# Substitutions in a minibinder directed at TsaE

The starting design was an 87-residue helical minibinder modelled against TsaE, a tRNA threonylcarbamoyladenosine biosynthesis protein from Bacillota. It met the target through its first, second and fifth helices and its C-terminus.

Target: MVRVISRSPAQTQALGRWLGERLQPGDFVALVGDLGTGKTALSTGILAGLGVSRSGGSPTFTLLWEYEGRIPVFHWDVYRLEDAAELEDLGFEEYFFSDHGVNLVEWADRVRPLWPDEVLEISLSYGSGEQERVLELTGTARYRPLLEELAHAGFGL

Starting design: SERERLREERRERLKRFMDSLDDDERDLHARILAEIMNQGNPEEFIENVEELSEEYGELMERLKEKFRKLGIDLDDEEDYEKLIWLF

Here is the predicted structure of the unmutated complex.
Amino acid sequence: MVRVISRSPAQTQALGRWLGERLQPGDFVALVGDLGTGKTALSTGILAGLGVSRSGGSPTFTLLWEYEGRIPVFHWDVYRLEDAAELEDLGFEEYFFSDHGVNLVEWADRVRPLWPDEVLEISLSYGSGEQERVLELTGTARYRPLLEELAHAGFGL
Amino acid sequence: SERERLREERRERLKRFMDSLDDDERDLHARILAEIMNQGNPEEFIENVEELSEEYGELMERLKEKFRKLGIDLDDEEDYEKLIWLF
């Protein structure tokens, strides 16, 4: 686990950009955090690092938007998900288990039973200061090299 | 604790905001977030809000009122960072 303290939206975006520049086809990034913890700032950075030139915003109401960055990007927001049938109607398995693109899933804990075996989980919470947010990054074996690199990158230390 | 109570109140207010949007307002809300994510500064954000106001008319005005209930003035560039943190 790597713990990062962000003191501004710009710092959260910078972490996101660093991550997005290093994501690979087949990666699954699960964002978990309450409202106001900076998921949009982090997502903005990740999409920028993936080379997405124009984002459609957060798909809070649409469930999924697809982008073409340097690799295909599947941006999900499952905040409003009430029935798993909605995901099945979209064919979620072709996205979640894709070898070709990256999944970025906001509110991902709402669909934790559907996660693939290999996941990078990013938990966002409030810090001690008003402008502080705590990001805790946990990864399965696939993400160990990325998290080791992050630990030496000097973010929020 | 008071800090926990304030966070819970903010969470509930934001949930109520999200649940209050009709389909057209949801689409416009997504456009606003896209402008935040695609534009890197408050000045360009305000210009884009003005363009959206011209394009969507009363729909945009209804959405602006709902943002004001959250304490966010889409016409105020100083509220740009609040938007980034909020969603």

Helix 1 lay against target Asp34, Leu35 and Tyr126, and helix 2 ran past target Thr44 and the stretch from Arg54 to Phe61. Helix 5 and the terminal residue sat by target Pro9 and the Gly36–Ala41 segment. All structures and binding effects described here were computed rather than measured. Each design was compared with the incumbent, the best design up to that point.

## 1. A30S/W85T

Binder Ala30, in helix 2, grazed target Gly56–Ser58 and Trp65. Binder Trp85, in helix 5, rested against target Ser8, Pro9, Thr37, Gly38 and Arg133 and hydrogen-bonded to Gln131. In the model, A30S/W85T appeared to leave the binder worse at binding. No reliable pose emerged. Loss of the large indole ring was a plausible cause, although the two substitutions were not separated.

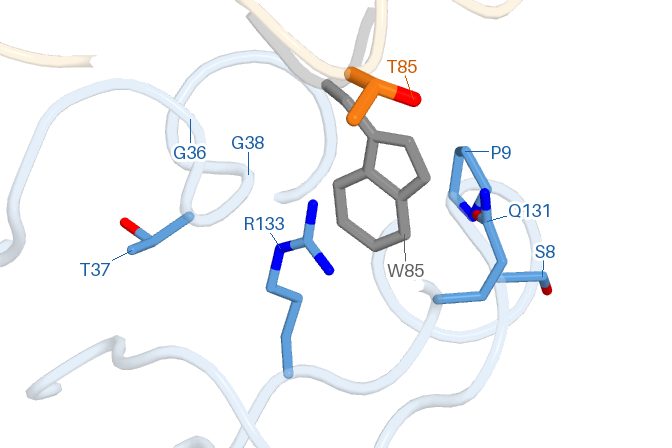
W85T, laid onto the earlier pose near target Pro9, Gln131 and Arg133, with the old side chain gray, the new one orange and target residues blue. Only one of the repeated predictions is pictured each time, with dashes for its possible hydrogen bonds; the text counts only contacts that most of the models share.

## 2. L86A

Binder Leu86, in helix 5, formed a backbone-to-backbone hydrogen bond with target Gly36. Taken alone, L86A was predicted to give about the same binding as the incumbent, which was retained. The bond persisted, and binder Glu81 reached target Pro9. A main-chain contact presumably had little need of the leucine side chain.

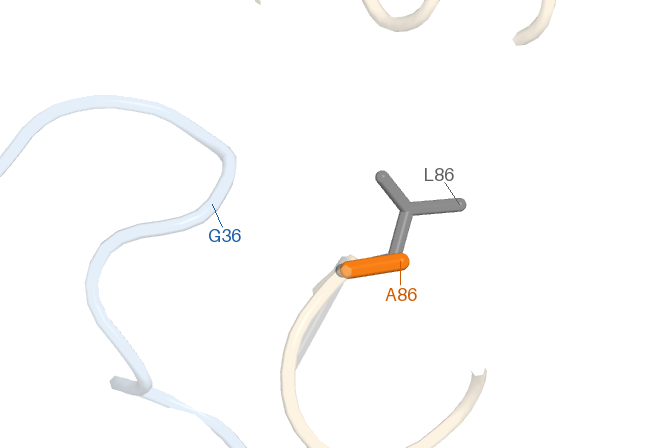
L86A beside target Gly36.

## 3. N38I/N48A

Binder Asn38, in helix 2, touched target Arg54 and Ser55 and hydrogen-bonded to the latter's backbone. Binder Asn48, in helix 3, had no consistent target contact. With N38I/N48A included, the binder was expected to outbind the incumbent, and both substitutions were carried forward. Ile38 lay against target Ser53, Arg54 and Tyr67, while Ala48 only brushed Arg54. Binder Ala34 also traded target Gly56 for Trp65. Nonpolar packing near the tyrosine may have outweighed the lost hydrogen bond, but the gain belonged to the pair.

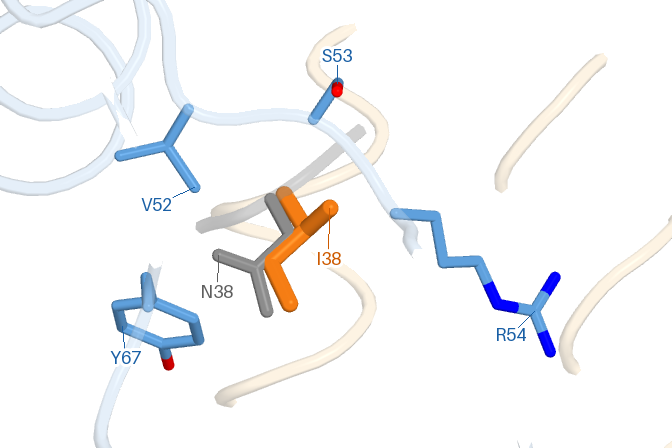
N38I near target Val52, Ser53, Arg54 and Tyr67, with the old binder laid onto the new pose.

## 4. R31P

Binder Arg31, in helix 2, contacted target Ser58, Pro59 and Trp65, with a hydrogen bond to Ser58. The computed consequence of R31P was that binding worsened. Pro31 kept only the Trp65 contact, although the backbone of binder Met18 gained a hydrogen bond to target Arg80. Proline lacks both arginine's reach and an amide hydrogen, so it probably reduced packing while straining the helix.

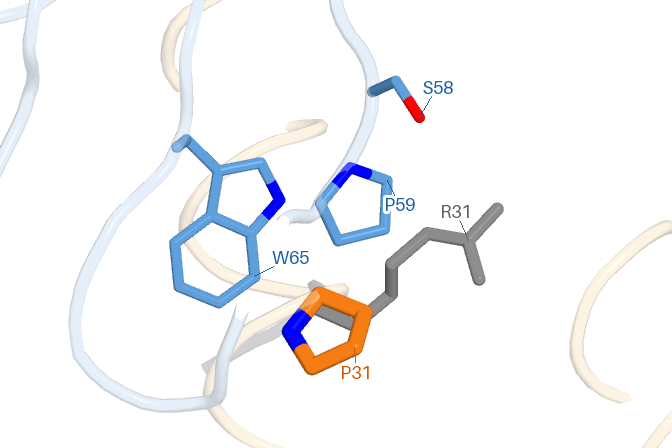
R31P beside target Ser58, Pro59 and Trp65.

## 5. R11E/I38N

Binder Arg11, in helix 1, formed a salt bridge with target Asp34, and binder Ile38 touched target Ser53, Arg54 and Tyr67. Given R11E/I38N, the model anticipated diminished binding. The pose shifted, with Glu11 placing a negative charge near Asp34. Asn38 recovered its bond to the target Ser55 backbone but left Ser53 and Tyr67. Charge repulsion and reduced packing could each have contributed.

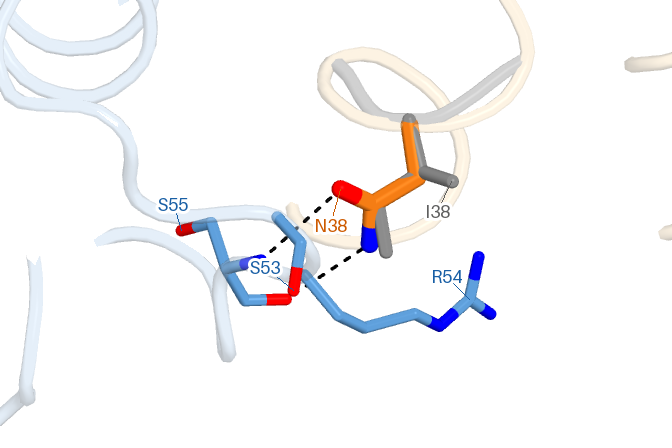
I38N near target Ser53, Arg54 and Ser55, with the old binder laid onto the new pose.

## 6. W85L

In the incumbent, binder Trp85 nestled among target Ser8, Pro9, Thr12, Gly38, Ala41, Gln131 and Arg133, hydrogen-bonding to Gln131 and, through its backbone, to Gly38. W85L appeared detrimental to predicted binding. Leu85 touched only Pro9 and Gln131 and made neither bond, and binder Ile84 lost its backbone bond to target Ala41. Hydrophobicity alone seemed insufficient at a site that accommodated a broad, flat ring.

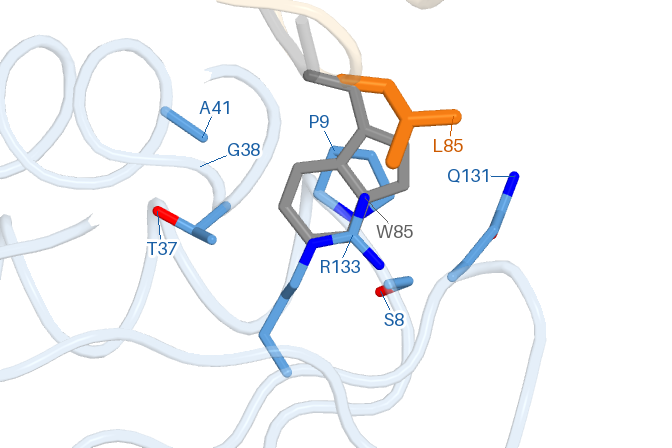
W85L among target residues including Pro9, Gly38, Ala41 and Gln131.

## 7. I84V

Binder Ile84, in helix 5, leaned on target Pro9, Thr40 and Ala41 and shared a backbone hydrogen bond with Ala41. In the model, I84V left binding essentially no better or worse, and it was not adopted. Val84 lost Pro9 but kept the rest, suggesting that a smaller β-branched side chain sufficed.

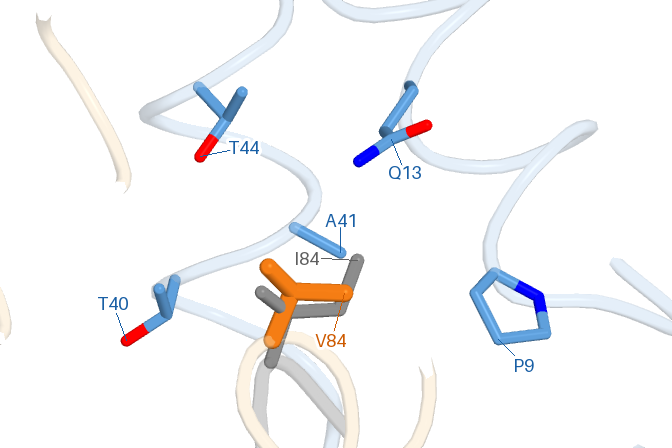
I84V near target Pro9, Gln13, Thr40, Ala41 and Thr44.

## 8. I38W/W85F

Binder Ile38 sat by target Ser53, Arg54 and Tyr67, and binder Trp85 occupied the site around target Pro9 and Gln131. The I38W/W85F variant was predicted to bind far less tightly than the incumbent. It could not be placed with confidence, so no contacts explained the result. Tryptophan may have been too bulky at position 38, while phenylalanine lacked the size and hydrogen-bond donor of the indole at 85.

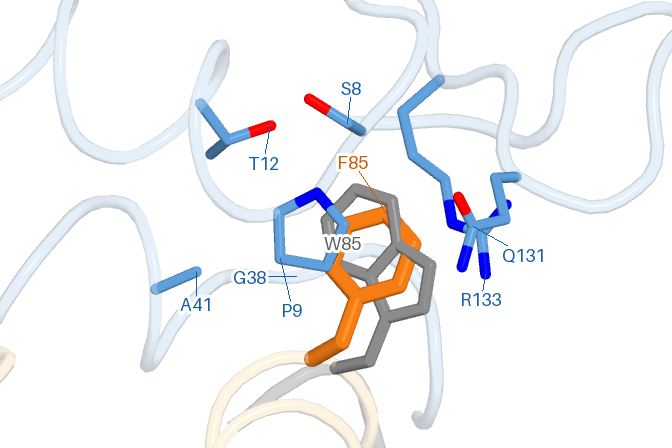
W85F with target residues including Pro9, Thr12, Gln131 and Arg133.

## 9. R11K

Binder Arg11 lay against target Asp34 and paired with its charge. With R11K included, the binder was expected to track the incumbent closely, and arginine stayed. Lys11 preserved the salt bridge and also touched target Tyr126. Either positive side chain apparently suited the aspartate.

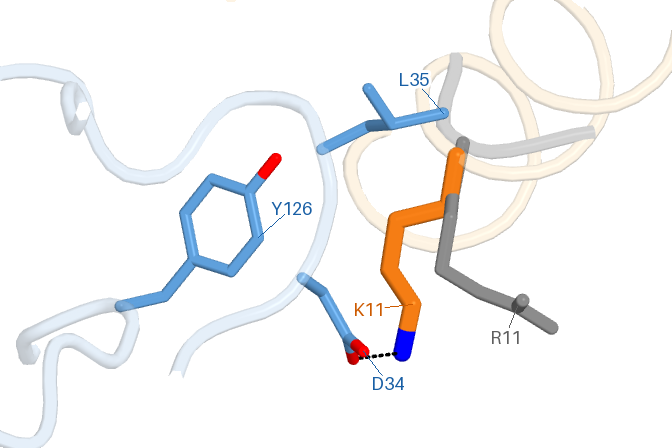
R11K beside target Asp34, Leu35 and Tyr126.

## 10. M18Y/F87E

Binder Met18, in helix 1, touched target Tyr79, and the backbone of the binder's terminal Phe87 hydrogen-bonded to target Thr40. The modelled consequence of M18Y/F87E was weaker binding. Tyr18 kept the Tyr79 contact, and its backbone bonded to target Arg80. Glu87 made backbone bonds along target Gly36–Lys39 but approached target Asp77 and Glu106, while binder Ile84 lost packing against target Thr40 and Ala41. Repulsion between carboxylates may have outweighed the new bonds, although a cost from Tyr18 could not be excluded.

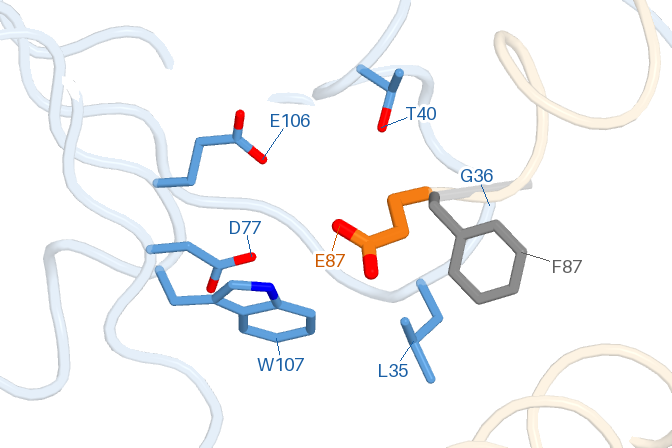
F87E near target residues including Gly36, Thr40, Asp77 and Glu106.

## 11. W85E

Binder Trp85 spanned the site from target Ser8 and Pro9 to Gly38, Gln131 and Arg133. Given W85E, the model expected reduced binding. Glu85 still hydrogen-bonded to Gln131 but touched only that residue and Pro9, with no salt bridge to Arg133. As with leucine, the likely deficit was the indole's extensive packing, which a polar contact did not replace.

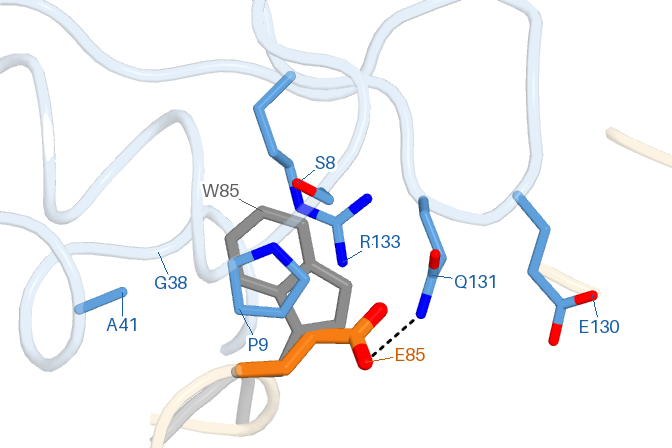
W85E among target residues including Pro9, Glu130, Gln131 and Arg133.

## 12. Q39A

Binder Gln39, in helix 2, rested against target Arg54. Q39A appeared beneficial to computed binding, and this design became the incumbent. Ala39 only skimmed Arg54, while binder Ile38 gained contact with target Val52. The smaller, helix-favoring residue may have let its neighbor settle more closely.

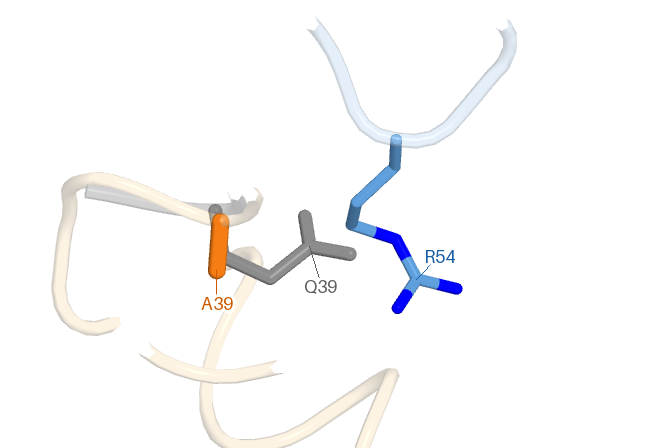
Q39A beside target Arg54.

## 13. I38E/I84W

Binder Ile38 now contacted target Val52, Ser53, Arg54 and Tyr67, and binder Ile84 contacted target Pro9, Gln13, Thr40 and Ala41. In the model, I38E/I84W appeared to leave the binder far worse at binding. No dependable pose was obtained. A charge on a partly nonpolar patch and excess bulk beside the Ala41 backbone bond were both possible causes.

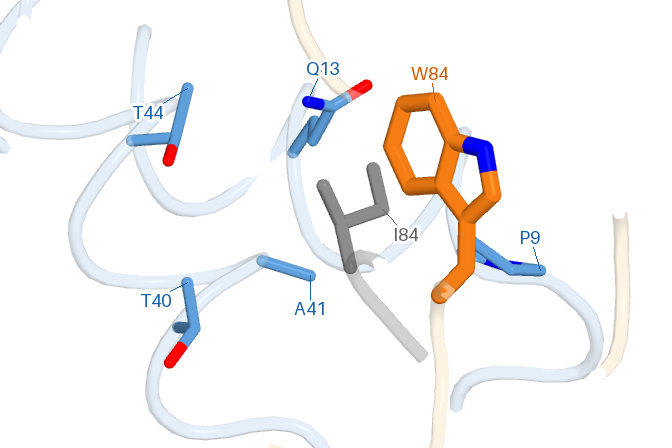
I84W with target Pro9, Gln13, Thr40, Ala41 and Thr44.

## 14. A34P/E35D

In helix 2, binder Ala34 touched target Trp65, and binder Glu35 formed a salt bridge with target Arg54. The A34P/E35D variant was predicted to bind much less tightly than the incumbent. Pro34 still met Trp65, but the shorter Asp35 scarcely reached Arg54. Binder Asp27 lost its salt bridge to target Arg80, and binder Arg31 left target Pro59. Helix distortion and lost charge pairing were plausible, though inseparable, explanations.

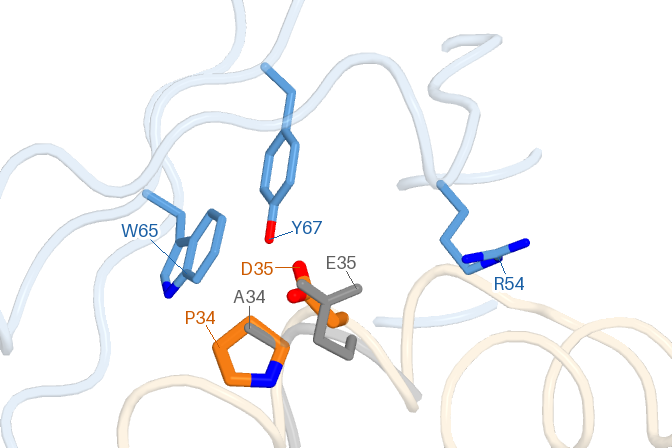
A34P/E35D near target Arg54, Trp65 and Tyr67.

## 15. I36A/L86I

Binder Ile36, in helix 2, lightly touched target Thr44, and binder Leu86 shared a backbone hydrogen bond with target Gly36. With I36A/L86I included, the binder was expected to outbind the incumbent, and both substitutions were kept. Ala36 and Ile86 made the same contacts as their predecessors. Binder Ala39 settled against target Arg54, and binder Trp85 regained its backbone bond to target Gly38. A subtle repositioning may have helped, but the contacts at the substituted positions did not explain the gain.

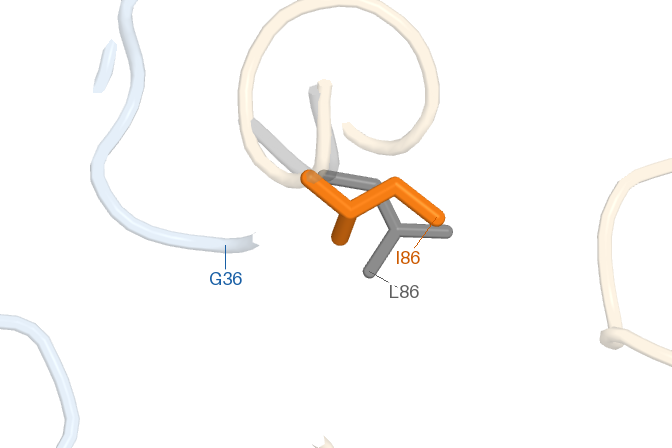
L86I beside target Gly36.

## The best design and what the predictions favor

Design 15, carrying I36A/N38I/Q39A/N48A/L86I, ranked best overall. It was predicted to bind far better than the starting design, with a confidently modelled interface.

Final design: SERERLREERRERLKRFMDSLDDDERDLHARILAEAMIAGNPEEFIEAVEELSEEYGELMERLKEKFRKLGIDLDDEEDYEKLIWIF

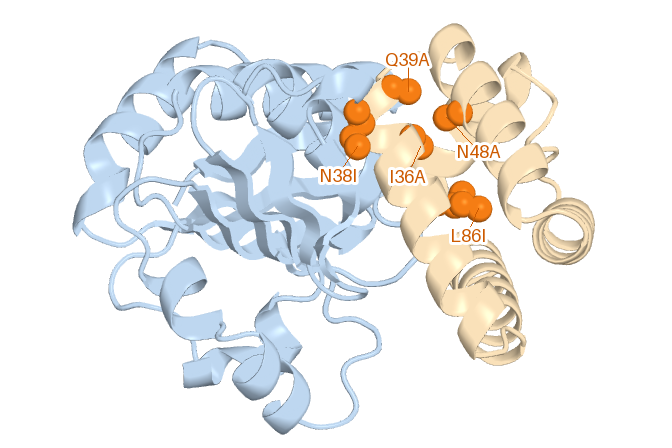
The final complex, with the target pale blue, the binder pale orange and side chains that differ from the start as orange spheres.

At the binder's C-terminal end, the predictions favored tryptophan at position 85, filling the site around target Pro9, Gly38 and Gln131. Its neighbors supplied backbone hydrogen bonds to target Gly36, Thr40 and Ala41. Position 84 accepted isoleucine or valine, while position 86 tolerated alanine and held isoleucine in the best design.

In helix 2, the favored design had isoleucine at 38 against target Tyr67, a small residue at 39, and alanine at 34 against target Trp65. Binder Glu35, Glu47 and Glu51 paired with target Arg54, and in helix 1 either arginine or lysine at 11 complemented target Asp34.

The predictions disfavored replacing binder Trp85 or placing proline at 31. On the less certain evidence of paired substitutions, they also argued against proline at 34, a shorter acid at 35, tryptophan at 38 or 84, and glutamate at 11, 38 or 87.